Tuning a minibinder against the transcriptional activator HxlR

The target is HxlR, a helix-turn-helix transcriptional activator from Bacteroidota, and the sequence used may be just one domain of it. The site combines a helical surface with two strands and the proline-containing loop between them, and it mixes basic and nonpolar side chains.

Target sequence: MNFNTNSDNETVSCTENFLFLANNCYAEHALKMINGKWKISLIKIIANECPKRFGVLKRELDNLAQGTLTTILKELEIDGLILRIAYAEIPPRVEYKLTEKGIAFLPIIKSMEDWWLAFPENN

Starting binder, 64 residues in three helices: MPISPDELDDILDFVEDESGEDSEYAKMLIAYLEKALERAEEETKEKIKQIISKLKEILEELNQ

A model of the two together, with the target as the first chain:
Amino acid sequence: MNFNTNSDNETVSCTENFLFLANNCYAEHALKMINGKWKISLIKIIANECPKRFGVLKRELDNLAQGTLTTILKELEIDGLILRIAYAEIPPRVEYKLTEKGIAFLPIIKSMEDWWLAFPENN
Amino acid sequence: MPISPDELDDILDFVEDESGEDSEYAKMLIAYLEKALERAEEETKEKIKQIISKLKEILEELNQ
């Protein structure tokens, strides 16, 4: 938004700093990518101690069903938010870590949490 | 040391998502699990047996 006196009379947004193009869906696509109860929780858990092993993730999510966790981790992997690293040692080890894209999402999560805490009325 | 539930979940995740392309690896993992079965607590034994059964199925498919 420009504050000089020569350009101020066309359209003014309700905010000083933000103009959005209503004809794109970038934020909507991002929300769809992380929707559901478990995806944000998984990203936060992996961020706190990286890399994370499958069994630890399952336990930290109150022993979520094996198939459910596998499905969610696969979706996050396909979307490029996490990386699965399998080691064929005996016994095998499977680790999960955030990708660069996953790490870049963390400030967005933090902003959502800050917003939630800043406006507790009606929560 | 007895195998932990977390380690069993790791093994199951590995086996379910990997194709099982290496019959030597599968045989070694079966041998490891059979030894672990001897020392496992009763509630853990059933899960170990389940994983062994799955690995034996994979070996059977690889031999065909």

All structures and binding outcomes here come from computation, not measurement. Each round makes one change to the working design, meaning the best one so far, and is judged against it.

Round 1. The change is Y25K, in the binder's second helix. The tyrosine lies against the target's A88, E89 and I90 and hydrogen-bonds to the E89 backbone. Predicted binding after Y25K is far worse than that of the working design. The variant cannot be placed reliably on the target, so its contacts are unknown. A flexible, charged lysine is probably a poor substitute for a ring covering this loop. Y25 stays.

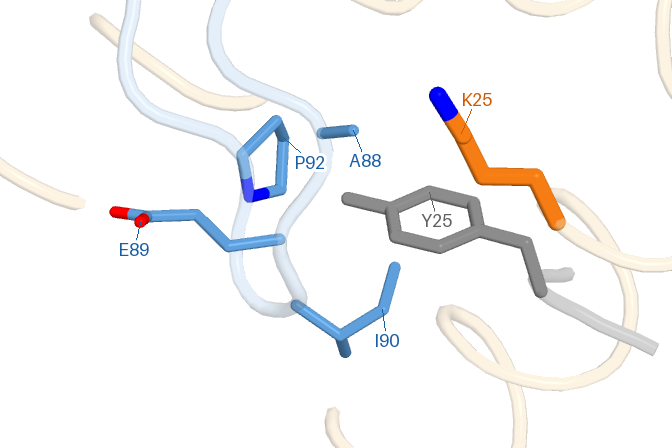
Y25K beside the target's A88, E89, I90 and P92, with the old side chain in gray, the new one in orange and target residues in blue. These views use one predicted model apiece and draw its polar contacts as dashes; the text counts only contacts that most of the models share.

Round 2. I11F alters a first-helix residue that rests on the target's P91 and P92. With this change, the complex is expected to form less readily. Phenylalanine reaches the same prolines, but the binder's D10 loses its contact with the side of the target's R53 and its hydrogen bond to the F54 backbone. The larger ring may nudge the helix out of position, and I11 is kept.

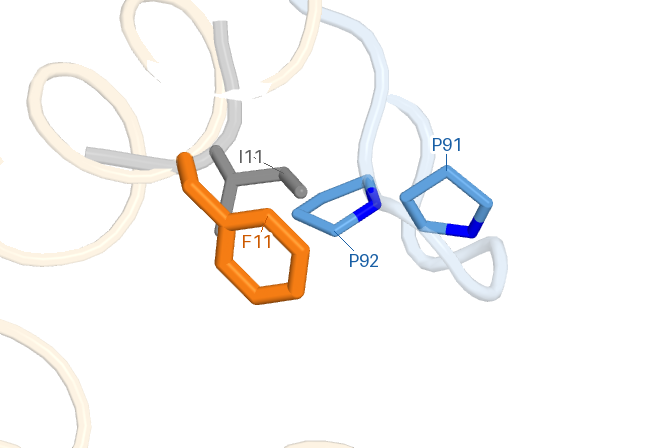
I11F next to the target's P91 and P92.

Round 3. D13V replaces a first-helix aspartate that touches the target's F54, hydrogen-bonds to Y96, and meets R84 through both a salt bridge and a backbone hydrogen bond. The computed verdict is an improved binder. Valine gives up those polar links and sits against the target's F54, Q66 and V94. Nearby, the binder's D10 gains a hydrogen bond to the target's V94 backbone, while the binder's D17 loses its salt bridge to K74. The likely explanation is that a small hydrophobic group suits the space between F54 and V94 better than a charge that must shed its water. D13V joins the working design.

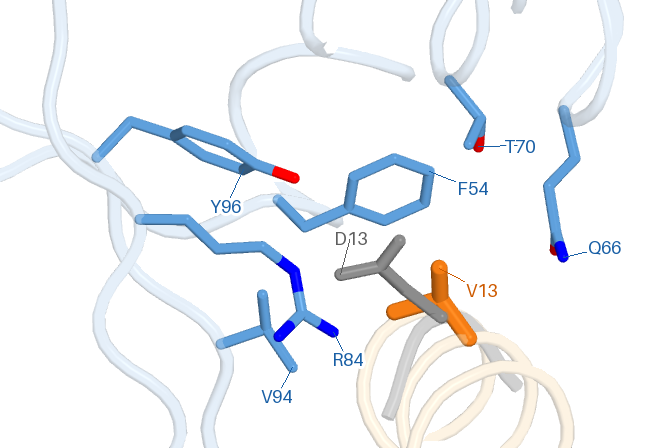
D13V among the target's F54, Q66, T70, R84, V94 and Y96.

Round 4. V13L lengthens that same side chain, currently in contact with the target's F54, Q66 and V94. Relative to the working design, it seems to disfavor complex formation in the model. Leucine keeps F54 and V94 but loses Q66. Hydrogen bonds from the binder's D10 to the V94 backbone and from its E16 to Q66 also disappear. Shape apparently matters along with hydrophobicity, and the more compact valine stays.

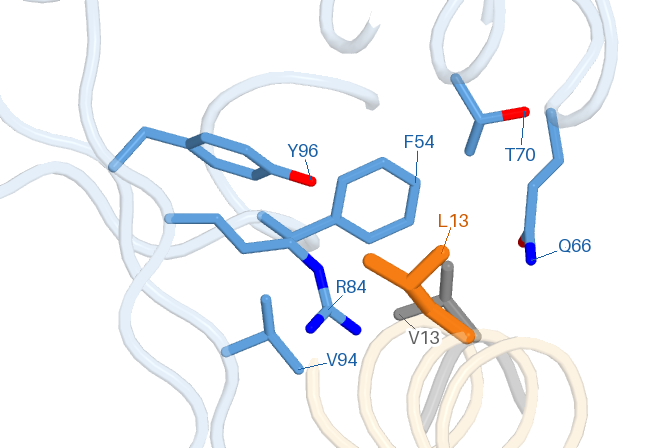
V13L with the target's F54, Q66, T70, R84, V94 and Y96 around it.

Round 5. Next is D10Y, in the first helix. This aspartate forms a salt bridge with the target's R53, leans on R93, and hydrogen-bonds to the backbone at G55 and V94. Put simply, the change is predicted to make the binder stick much less tightly. No dependable bound arrangement emerges. A short carboxylate can accept backbone hydrogen bonds while pairing with arginine, a combination that a bulky, neutral tyrosine is unlikely to reproduce. D10 is retained.

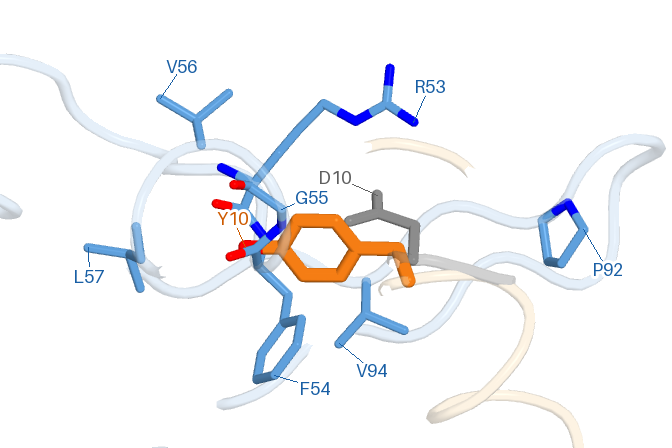
D10Y, overlaid on the earlier design's pose, near the target's R53, F54, G55, V56 and V94.

Round 6. E18G removes a side chain from the loop after the binder's first helix, where glutamate pairs with the target's R84 and touches A86. Modelled binding after E18G is on par with that of the working design. Glycine makes no lasting contact with the target, which suggests that this salt bridge adds little, perhaps because the binder's D17 also pairs with R84. With nothing gained, E18 stays.

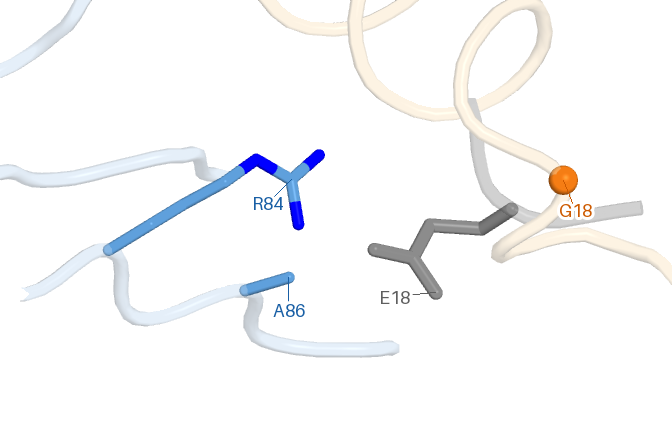
E18G near the target's R84 and A86.

Round 7. Y25L puts leucine in place of the binder tyrosine that touches the target's A88 and I90 and hydrogen-bonds to the E89 backbone. The resulting complex is predicted to form less readily. Leucine still meets A88 and I90 but cannot make the hydrogen bond, and the binder's D10 loses its bond to the target's V94 backbone. Together with the lysine result, this suggests that the position benefits from tyrosine's ring, its hydroxyl or both. The change is dropped.

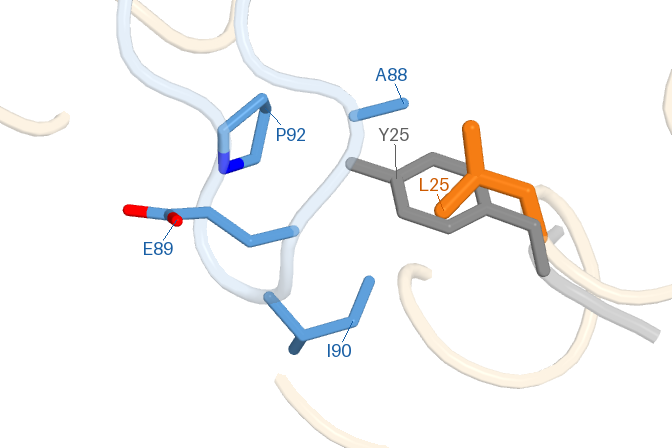
Y25L beside the target's A88, E89, I90 and P92.

Round 8. L12M changes a first-helix leucine lying against the target's Q66. The prediction here is an equivalent binder. Methionine only grazes Q66, so close contact at this spot probably contributes little. The working design keeps L12.

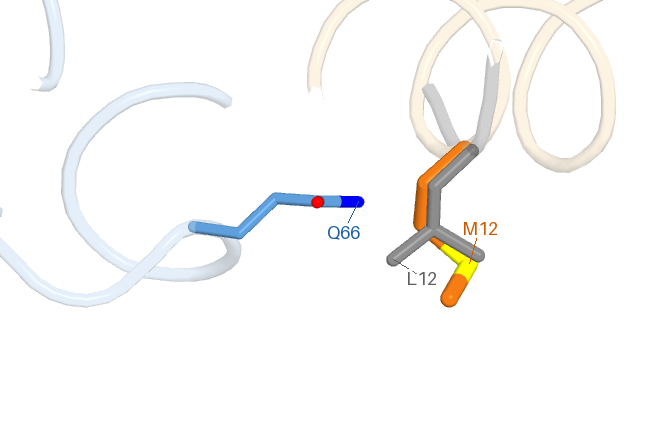
L12M next to the target's Q66.

Round 9. D17E adds one methylene to a first-helix acid that forms a salt bridge with the target's R84. Compared with the working design, the change appears to favor the modelled complex. Glutamate keeps the salt bridge and also rests against the target's T70. The extra reach plausibly lets it pair with the arginine comfortably while covering more surface. D17E is carried forward alongside D13V.

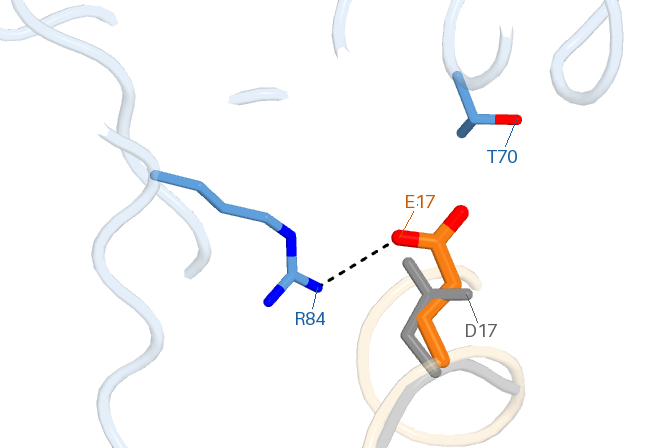
D17E with the target's T70 and R84.

Round 10. E18H returns to the binder's loop glutamate, which pairs with the target's R84 and touches A86. In plain terms, the binder is expected to hold on less tightly. Histidine finds no consistent partner. The binder's E17 shifts from the target's T70 toward R84, its V13 loses Q66, and its D6 no longer lies against R59. Since glycine is tolerated here, the missing salt bridge alone is an unlikely cause, and the ring may instead disturb how the first helix sits. E18 remains.

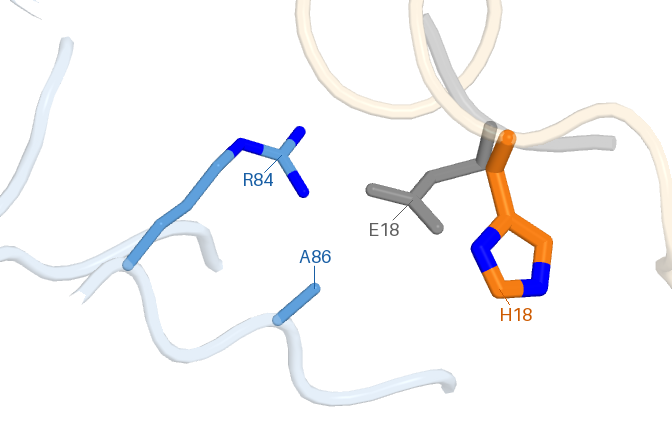
E18H near the target's R84 and A86.

Round 11. P5K replaces a proline early in the binder's first helix that has no regular contact with the target. Computed binding after P5K matches that of the working design. Lysine makes no regular contact either, so the position seems to lie outside the interface. The change is not adopted.

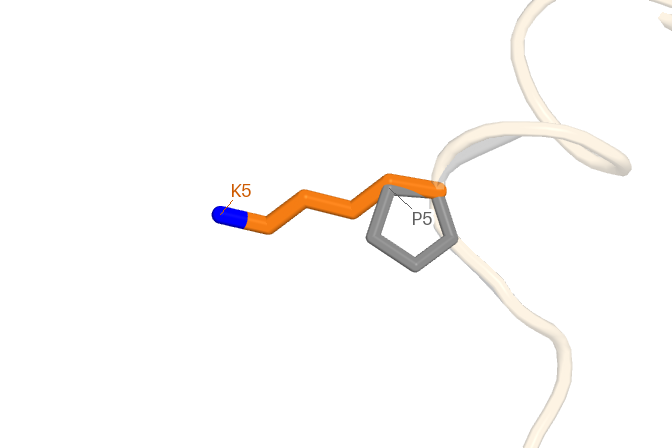
P5K, with no target residue close enough to be drawn.

Round 12. Y32L alters a second-helix tyrosine that covers the target's I90 and P91. If the binder takes this change, the complex is predicted to form less readily. Leucine touches the same residues, while the binder's L29 trades the target's I90 for P91. The contacts alone do not settle the reason, though a flat aromatic ring often fits a proline better than a branched chain does. Y32 stays.

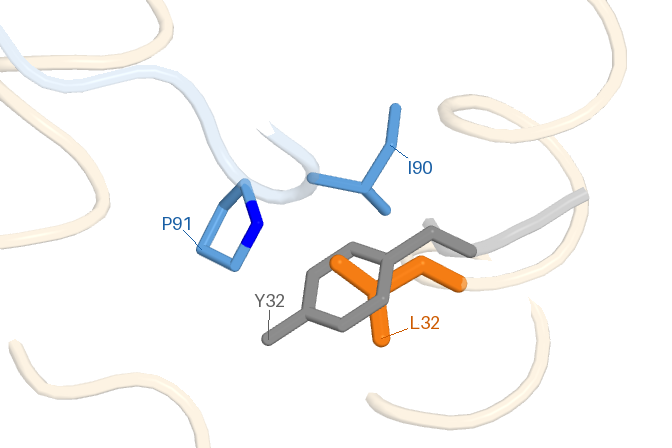
Y32L against the target's I90 and P91.

Round 13. F14A trims a first-helix phenylalanine that sits among the target's A86, A88, P92 and V94. The computed verdict is a severely impaired binder. Alanine reaches only P92. The binder's D6 and D10 also lose contacts, with the target's V56 and R59 and with R93 respectively. The ring most likely anchors the helix by filling this nonpolar patch, which a methyl group cannot do. F14 is kept.

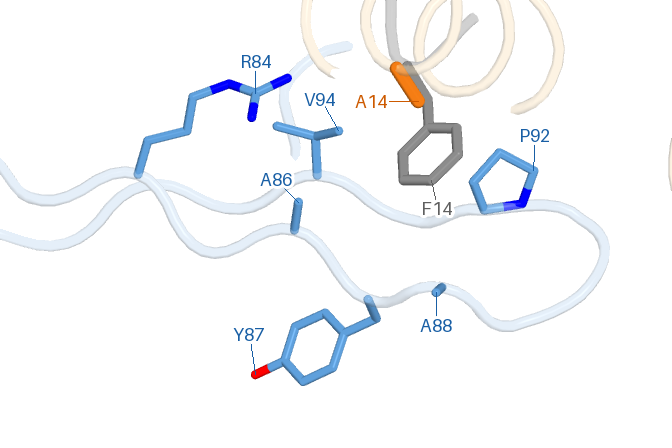
F14A among the target's R84, A86, Y87, A88, P92 and V94.

Round 14. E7G removes a first-helix glutamate that only brushes the target's R53. In the model, it seems to leave complex formation unaffected. Glycine is just as marginally in touch with R53, so this acid probably does little despite the positive charge nearby. The working design keeps E7.

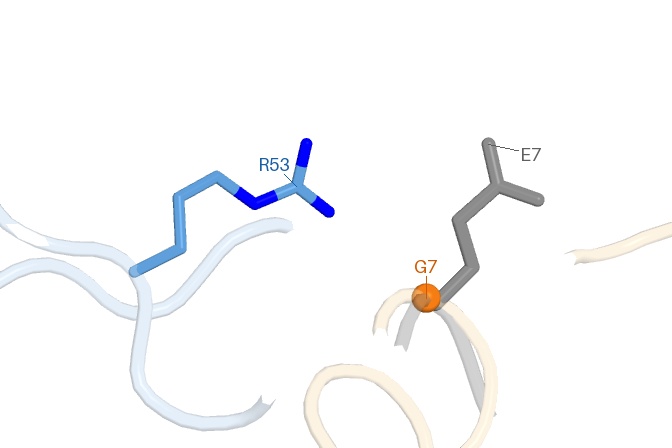
E7G near the target's R53.

Round 15. E61K reverses a charge in the binder's third helix, at a position with no persistent target contact. Put simply, the binder is predicted to stick just as before. Lysine also stays clear of the target, which likely explains why the reversal is tolerated. E61 is left in place.

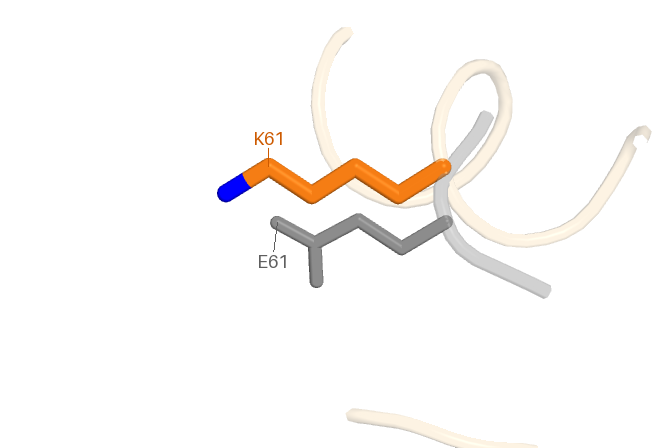
E61K, with no target residue near enough to be shown.

Round 16. Y25L is tried again, now with E17 in the binder. Here the tyrosine touches the target's A88, E89 and I90 and hydrogen-bonds to the E89 backbone. Predicted binding after the change is far worse than that of the working design. Leucine keeps A88 and I90 but loses E89, and the binder's D10 again loses its hydrogen bond to the target's V94 backbone. Why the penalty is larger than in round 7 is unclear, but both results point to tyrosine, which stays.

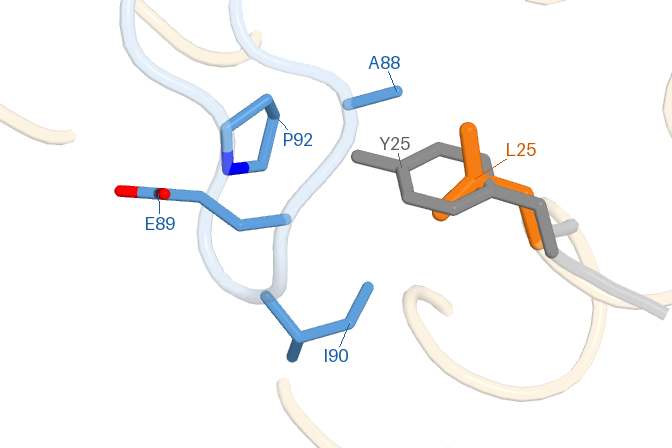
Y25L in the E17-containing design, beside the target's A88, E89, I90 and P92.

The best design overall is the starting binder with D13V and D17E. It is predicted to bind far better than the start, and its interface is modelled with confidence.

Final sequence: MPISPDELDDILVFVEEESGEDSEYAKMLIAYLEKALERAEEETKEKIKQIISKLKEILEELNQ

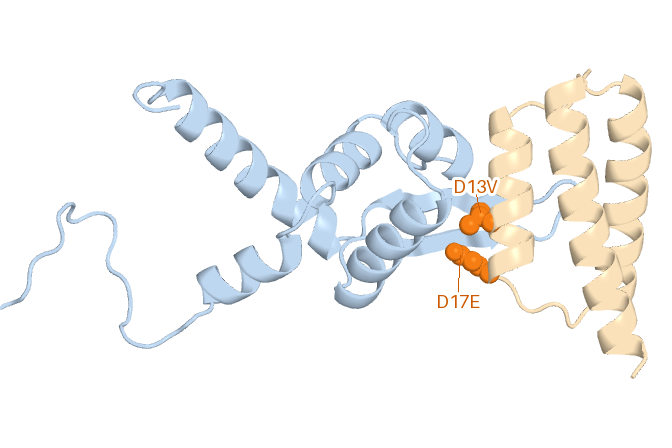
The whole final complex, with the target in pale blue, the binder in pale orange and the side chains that differ from the start as orange spheres.

So what does this target want? The predictions favor a nonpolar center flanked by well-placed acids. In the binder's first helix, that means phenylalanine at 14 over the target's A86, A88, P92 and V94, compact valine at 13 between F54 and V94, and isoleucine at 11 against P91 and P92. Aspartate at binder position 10 engages the target's R53 and backbone, while glutamate at 17 spans T70 and R84. In the second helix, the predictions favor tyrosines at 25 and 32 around the target's loop from A88 to P91. The binder's D6 and D9 pair with the target's R59 and K58, and its M28 and L29 meet I90, but these positions are untested.

The predictions argue against larger side chains at binder positions 10, 11 and 13, against stripping the rings from 14, 25 or 32, and against histidine at 18. Positions 5, 7, 12 and 61 tolerate the changes tried, as 18 tolerates glycine, with no predicted gain.